Researcher: Which surface does the binder cover on our target, the putative ATP-dependent zinc protease domain-containing protein from Pseudomonadota?

The target sequence is: MPARSDRLDRPLCTPGRPVADAPAKRIVGWREWVRFPELSDVMIKAKFDTGARTSALHAWDITPFEKAGEPWIAFQLHPLQRNDAERIDCQAPLHDRREVVNSGGGRELRYVILTTLRLGDAAWPIEVTLTNRDEMGFRLLVGRTAMHGRLVVDPDRSYVHGRRRKKKKKTRAAAALSRGDGGEAR

The starting design, a 65-residue minibinder, is: PRRKVSVRIVPLDDGITFIYLYLYKRKGNEWDIKSYAFDALSLEDLEKFKELYEEGVKKVIESLQ

Computed backbone of the complex, before any changes:
């Protein structure tokens, strides 16, 4: 019975390749609707940017605090780019604090969370830096650390994994409902 | 220095569960944080991990007596 114990100790908390075949990477468009189950299951439009190492989420009122003696971060999300009526208050455990140099040469403290990203029927953990500035006109920029080993970006496609569901109940209240579908497809 | 351990369990509606582990160590006025995520574990795998970890801790404690 040689080497069986060698296979028992595979602390693959991070993705090692399967021993059979490497899983095929999932094709995504350069922009997609995604969800954050832990952040009120918010659906948000993301840009997938292979030129960015880390992911960034535009958030408001970013405030560190302690919850039960542990470091947490509170923030507000505005998931729609052109409609500020939807506002979601979020809290998450702090994953990291990073000092970065902004374009003006000043130093800023940026907070990072570790949270589940859902894209279509796939889900995995990602690191997300909370920022108080728009990144290229999107609330969420998905970087290489979130894509590594998992995604291939097709620059010719958008919303491959579905669009934001326009409505739950179509009550045809005149004008308001006429705008609810796809007006945020950018 | 104070230290804390937290685990967050995130079950998704398709039956897949994510587990987040946070290790905190107080360092002055800041926290030294290490965080880990376990991809796509079933709840059954989580229960088994819990049992094995508890058994391991018990054995370590007994070995120090």
């Amino acid at each position: 019975m040689p080497a069986r114990s060698d296979r028992l100790d595979r602390p693959l908390c991070t993705p090692g390749r399967p021993v059979a075949d490497a899983p095929a990477k999932r094709i995504v468009g350069w922009r997609e609707w995604v969800r954050f189950p832990e952040l009120s299951d918010v659906m948000i439009k993301a840009k997938f940017d292979t030129g960015a190492r880390t992911s960034a989420l535009h958030a408001w009122d970013i405030t560190p605090f302690e919850k039960a003696g542990e470091p947490w971060i509170a923030f507000q999300l505005h998931p729609l780019q052109r409609n500020d009526a939807e506002r979601i208050d979020c809290q998450a455990p702090l994953h990291d604090r990073r000092e970065v140099v902004n374009s003006g040469g000043g130093r800023e403290l940026r907070y990072v969370i570790l949270t589940t990203l859902r894209l279509g029927d796939a889900a995995w953990p990602i690191e997300v830096t909370l920022t108080n500035r728009d990144e290229m006109g999107f609330r969420l920029l998905v970087g290489r650390t979130a894509m590594h080993g998992r995604l291939v970006v097709d620059p010719d496609r958008s919303y491959v994994h579905g669009r934001r569901r326009k409505k739950k109940k179509k009550t045809r209240a005149a004008a308001a409902l006429s705008r609810g579908d796809g007006g945020e497809a950018r | 220095p104070r230290r804390k351990v937290s685990v967050r369990i995130v079950p998704l509606d398709d039956g897949i569960t994510f587990i987040y582990l946070y290790l905190y160590k107080r360092k002055g006025n800041e926290w030294d944080i290490k965080s880990y995520a376990f991809d796509a574990l079933s709840l059954e795998d989580l229960e088994k991990f819990k049992e094995l970890y508890e058994e391991g801790v018990k054995k370590v404690i007994e070995s120090l007596q």

Modeller: It lays three strands across a patch of target strands and loops. The target offers a largely uncharged stretch through Leu114, Thr115, Thr116 and Pro125, with Pro71, Pro93 and His95 nearby. The site also has charged residues, including Glu38, Glu70, Arg97 and Arg118. All the structures are computed, and each effect on binding is a judgement drawn from a predicted interface, with nothing measured.

Researcher: Is Y20A, in the binder's second strand, predicted to improve on the starting design?

Modeller: No, it is a large step backward. Binder Tyr20 rests against the target's Leu114, Thr115 and Pro125, and hydrogen-bonds to both the backbone and side chain of Thr116. Alanine only grazes Leu114. Binder Phe18 also loses touch with target Ala123 and Trp124, so the tyrosine probably helps seat its neighbours too. The starting design remains the parent sequence, the one each replacement is made on and compared with.

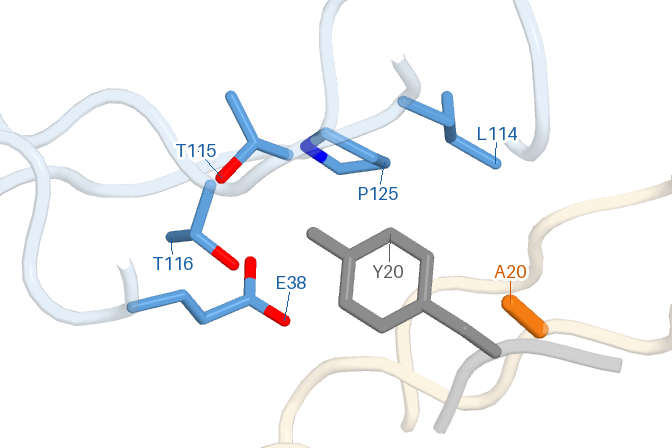
Y20A is shown with the old side chain in gray, the new one in orange, and target Glu38, Leu114, Thr115, Thr116 and Pro125 in blue. The close-ups each come from a single predicted structure, whose polar contacts are dashed; the text goes by what most predictions agree on, which may be fewer bonds.

Researcher: Does R3Y, in the first strand, help or hurt in the predictions?

Modeller: It helps greatly, although neither arginine nor tyrosine here keeps any contact with the target. Elsewhere, binder Trp31 gains a hydrogen bond to the backbone of target Gly69. Binder Tyr22 loses its hydrogen bond to the backbone of target Leu114, and binder Asp39 its salt bridge to target Arg150. Tyrosine suits strands and might steady the fold, but the contacts leave the size of the gain unexplained. R3Y joins the parent sequence.

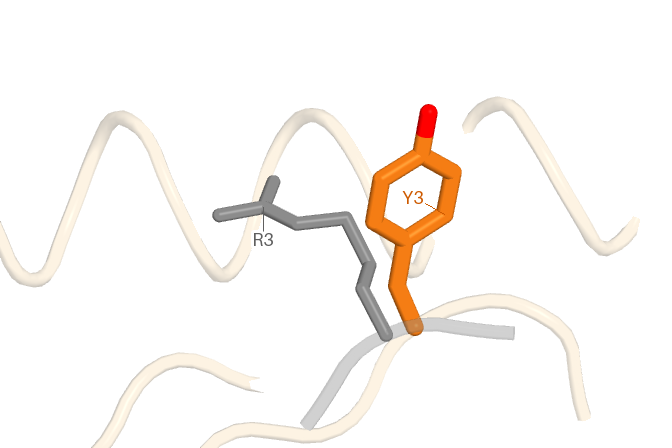
R3Y is shown with no target residue close enough to draw.

Researcher: Is I33F, in the third strand, expected to favour binding or disfavour it?

Modeller: It strongly disfavours predicted binding. Binder Ile33 fits against the target's Pro71, Leu94 and His95. With phenylalanine, the binder has no reliable placement, so there are no new contacts to read. The spot may suit a compact, branched side chain better than a long, rigid ring. Ile33 stays.

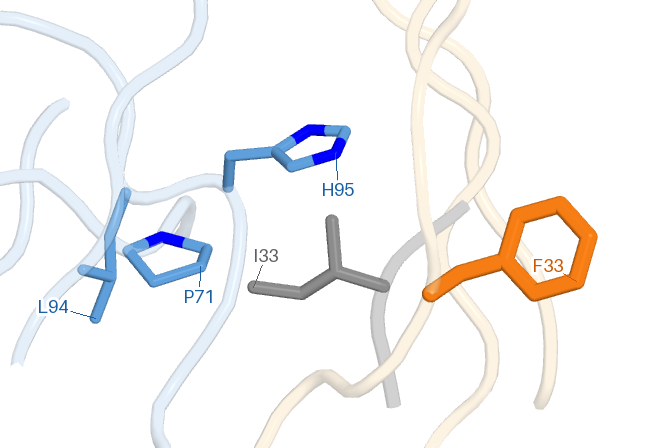
I33F is shown beside target Pro71, Leu94 and His95.

Researcher: Compared with the parent sequence, does K48R in the helix improve predicted binding?

Modeller: Yes, predicted binding improves. Both side chains are positive, and neither has a lasting contact with the target. The visible difference is that the backbone of binder Trp31 gains a hydrogen bond to target Arg97. That may contribute, though the link to the helix is unclear. The parent sequence now carries R3Y+K48R.

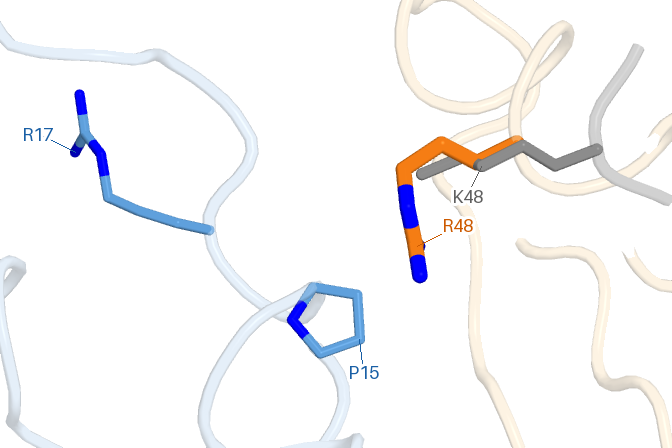
K48R is shown with target Pro15 and Arg17.

Researcher: Is S35N, in the third strand, computed to be an improvement?

Modeller: No, it is a major setback. Binder Ser35 sits against target His95 and hydrogen-bonds to it. Asparagine can make hydrogen bonds too, but this design settles into no dependable arrangement on the target. I infer that the position needs a small polar group, and that the larger amide fits poorly. Ser35 stays.

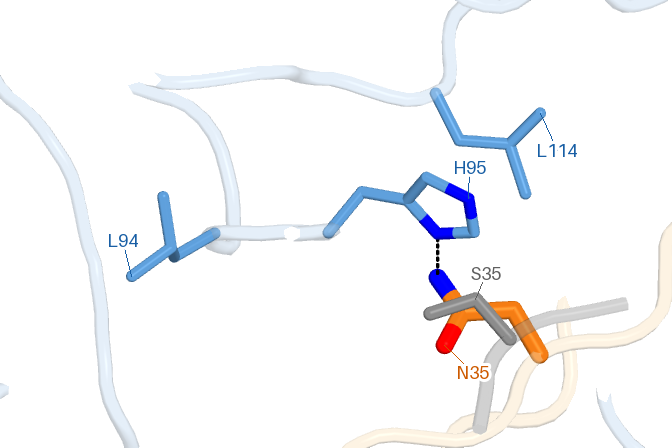
S35N is shown with target Leu94, His95 and Leu114.

Researcher: Does Y20K help or hurt the modelled binding?

Modeller: It hurts badly. Binder Lys20 forms a salt bridge with target Glu38, lies against Leu114 and hydrogen-bonds to that residue's backbone. Binder Arg8 even adds a salt bridge to target Glu70. But the tyrosine's hydrogen bonds to target Thr116 and its packing on Thr115 and Pro125 are gone, as is the bond from binder Trp31 to target Arg97. New charge pairs apparently cannot make up for the ring's fit. Tyr20 stays.

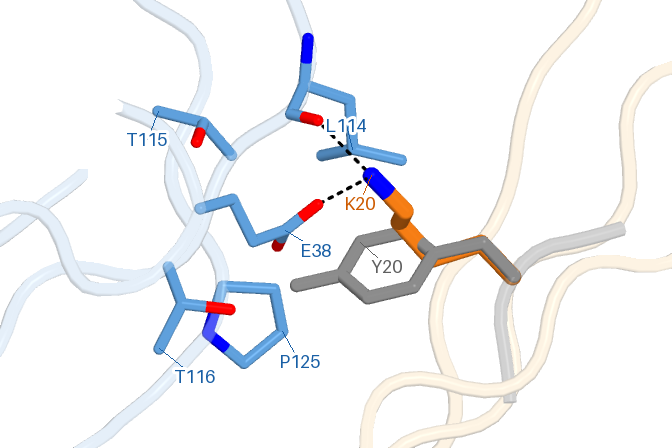
Y20K is shown with target Glu38, Leu114, Thr115, Thr116 and Pro125.

Researcher: Do the predictions favour or disfavour E30Q, in the third strand?

Modeller: They disfavour it. Binder Glu30 makes a salt bridge with target Arg97. Glutamine has nearly the same shape and still touches the arginine and hydrogen-bonds to it, but it is neutral. That suggests the negative charge itself is useful, so Glu30 stays.

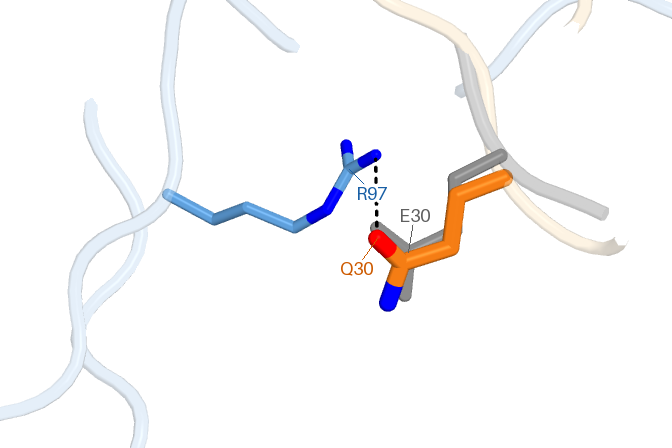
E30Q is shown beside target Arg97.

Researcher: Does K34R, on the same strand, bind better than the parent sequence in the predictions?

Modeller: No, predicted binding is on a par. Binder Lys34 just brushes target Arg4, and the arginine replacing it has no consistent contact. The charge is conserved and there is little interaction to lose, which fits the outcome. The parent sequence keeps Lys34.

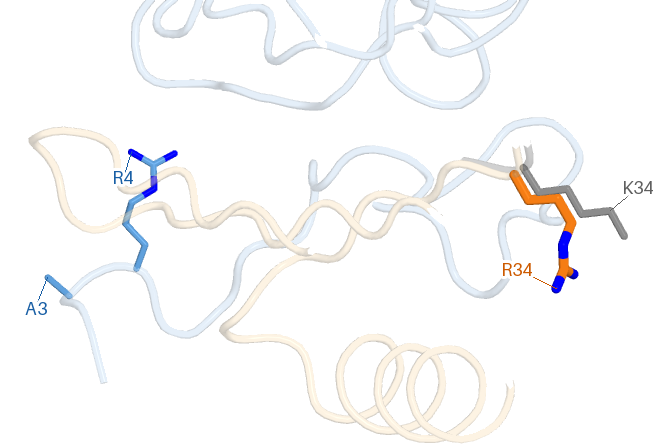
K34R is shown with target Ala3 and Arg4.

Researcher: Is Y36R, further along that strand, a predicted improvement?

Modeller: No, it is a long step backward. Tyrosine and arginine alike only skim target Leu114, so the direct contacts don't account for it. Binder Tyr20 gains a hydrogen bond to target Glu38, while binder Trp31 loses its bonds to target Gly69 and Arg97. Perhaps the ring supports the binder's own fold, and a charged chain unsettles the sheet. Tyr36 stays.

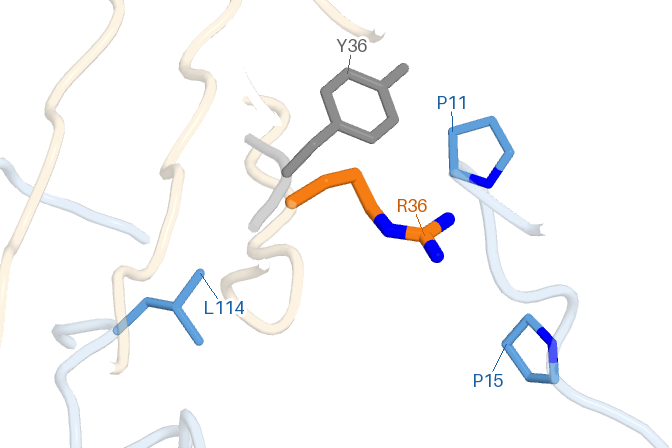
Y36R is shown with target Pro11, Pro15 and Leu114.

Researcher: Is F18E, in the second strand, expected to help or hurt?

Modeller: It hurts severely. Binder Phe18 covers the target's Thr116, Ala123, Trp124 and Pro125, whereas the glutamate design yields no trustworthy bound structure. Pressing a carboxylate against this mostly nonpolar patch would strip away its water and offer little in return, which is a likely cause. Phe18 stays.

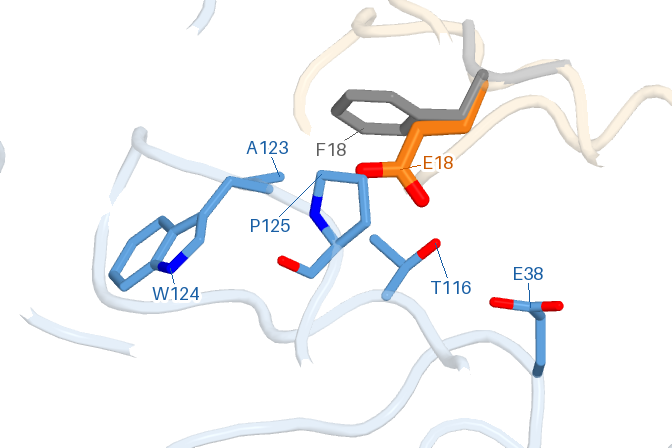
F18E is laid onto the earlier design's pose, with target Glu38, Thr116, Ala123, Trp124 and Pro125.

Researcher: Does L12F, in the first strand, favour or disfavour predicted binding?

Modeller: It disfavours it heavily. Binder Leu12 leans on target Pro37. Phenylalanine keeps that contact and reaches target Thr116 as well, and binder Tyr20 picks up a hydrogen bond to target Glu38. However, the binder shifts on the target. The ring may find room only by displacing an otherwise better fit. Leu12 stays.

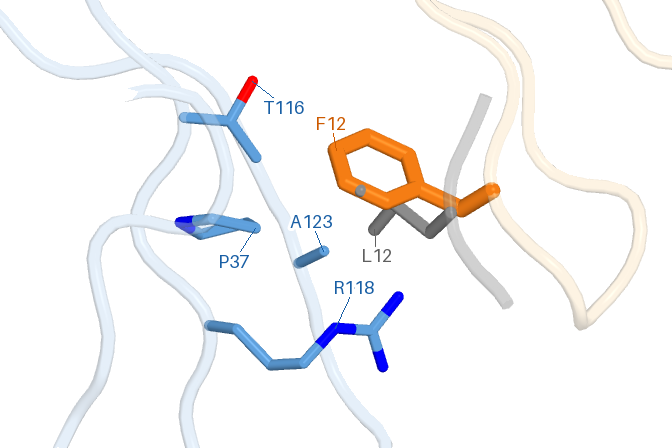
L12F is shown with target Pro37, Thr116, Arg118 and Ala123.

Researcher: Against the parent sequence, does E47L in the helix improve computed binding?

Modeller: No, computed binding falls sharply. Neither residue maintains contact with the target. Binder Asp39 regains its salt bridge to target Arg150, and binder Trp31 loses its hydrogen bond to target Gly69. Trading a charge for a greasy side chain could disturb the binder itself, but these contacts don't settle the cause. Glu47 stays.

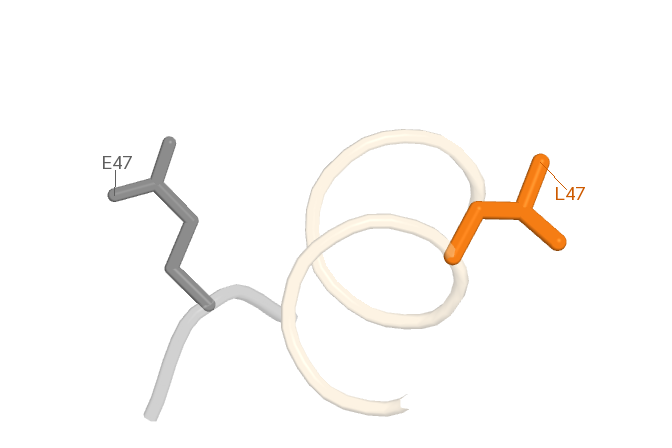
E47L is shown with the old binder laid onto the new pose and no target residue near enough to draw.

Researcher: Is Y24K, in the second strand, predicted to be a step forward?

Modeller: No, it is far worse. Binder Tyr24 lies against target Glu70 and Pro71. Lysine touches both and adds a salt bridge to Glu70, while binder Trp31 loses its backbone bond to target Arg97. A flat ring probably covers the proline better than a flexible chain does, and salt bridges near water often bring little net gain. Tyr24 stays.

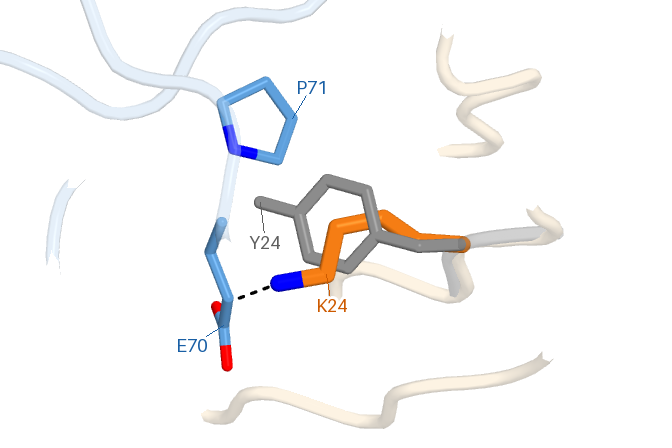
Y24K is shown with the old binder laid onto the new pose, beside target Glu70 and Pro71.

Researcher: Does Y20R help or hurt, as modelled?

Modeller: It hurts a great deal. Binder Arg20 preserves packing on target Leu114 and Thr115 and a hydrogen bond to Thr116, and it forms a salt bridge with Glu38. Yet it misses Pro125 and the Thr116 backbone, and binder Phe18 comes away from target Ala123. As with lysine, pairing with Glu38 seems a poor exchange for the tyrosine, which stays.

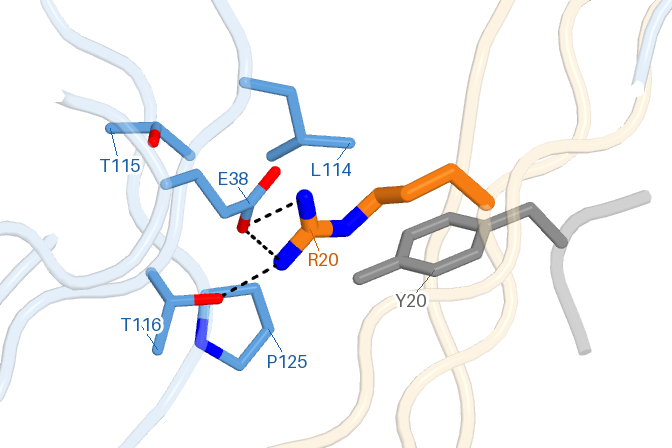
Y20R is shown with target Glu38, Leu114, Thr115, Thr116 and Pro125.

Researcher: Is Y20H computed to favour binding or disfavour it?

Modeller: It disfavours predicted binding by a wide margin. Of the tyrosine's partners on the target, histidine keeps only Leu114. Binder Ala37 now touches that leucine too, but binder Trp31 loses its bonds to target Gly69 and Arg97. The smaller, more polar ring appears unable to span the site, so being aromatic is not enough. Tyr20 stays.

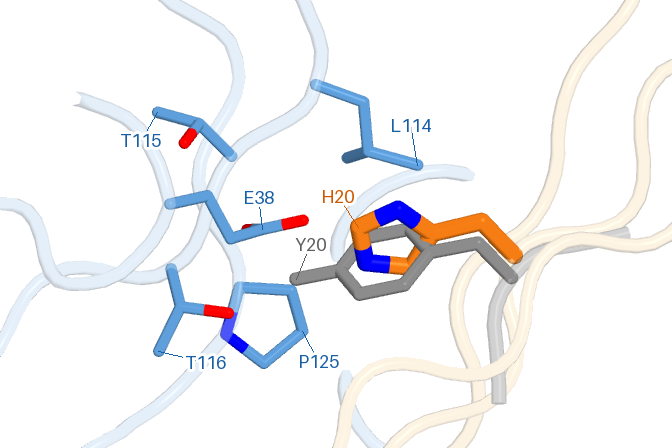
Y20H is shown with target Glu38, Leu114, Thr115, Thr116 and Pro125.

Researcher: Compared with the parent sequence, does R48N improve expected binding?

Modeller: No, expected binding is about level. Asparagine, like arginine, makes no persistent contact with the target from this helix position. The earlier gain from K48R therefore seems not to require arginine or a positive charge. The parent sequence keeps Arg48.

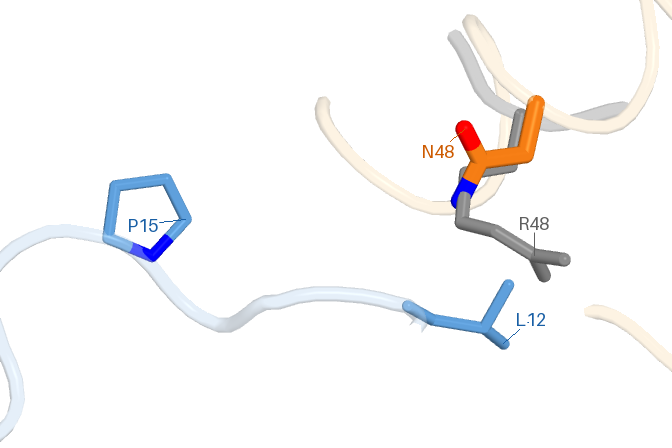
R48N is shown with target Leu12 and Pro15.

Researcher: Is Y20W predicted to improve on the parent sequence?

Modeller: No, it is a step backward, though a smaller one than with the other replacements here. Binder Trp20 retains the packing on target Leu114, Thr115 and Pro125, and it also touches and hydrogen-bonds to Glu38. The hydrogen bonds to Thr116 disappear. I infer that a large ring supplies much of what this site needs, and that tyrosine's ability to bond with Thr116 completes the fit. Tyr20 stays.

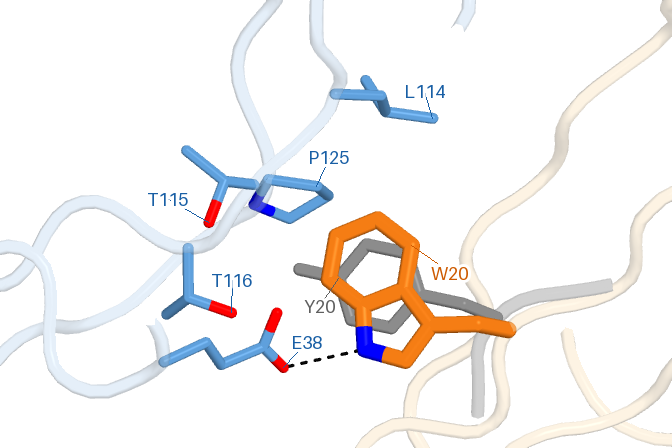
Y20W is shown with target Glu38, Leu114, Thr115, Thr116 and Pro125.

Researcher: Which design comes out best overall?

Modeller: It is R3Y+K48R, which has a confidently modelled interface and is predicted to bind far better than the starting design.

Its sequence is: PRYKVSVRIVPLDDGITFIYLYLYKRKGNEWDIKSYAFDALSLEDLERFKELYEEGVKKVIESLQ

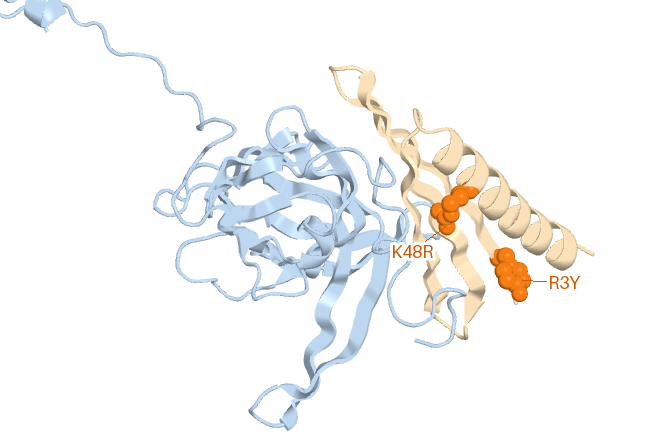
The whole final complex is shown with the target in pale blue, the binder in pale orange, and the side chains changed by R3Y+K48R as orange spheres.

Researcher: What does this target want from a binder?

Modeller: The predictions favour a sheet with well-fitted rings on its second strand. Binder Tyr20 spans target Leu114, Thr115 and Pro125 while bonding to Thr116. Binder Phe18 covers the patch around target Ala123 and Trp124, and binder Tyr24 lies over target Pro71.

They favour more compact side chains elsewhere: binder Leu12 at target Pro37, and binder Ile33 and Ser35 around target His95. A negative charge at binder position 30 suits target Arg97. Binder Trp31's hydrogen bonds to target Gly69 and Arg97 accompany both gains, though their own contribution is never isolated.

The predictions argue against enlarging those compact residues, and against trading interface rings for charges, even when a salt bridge results. Positions with little or no target contact also need care: the favoured replacements lie at binder positions 3 and 48, yet Y36R and E47L each carry a large predicted cost.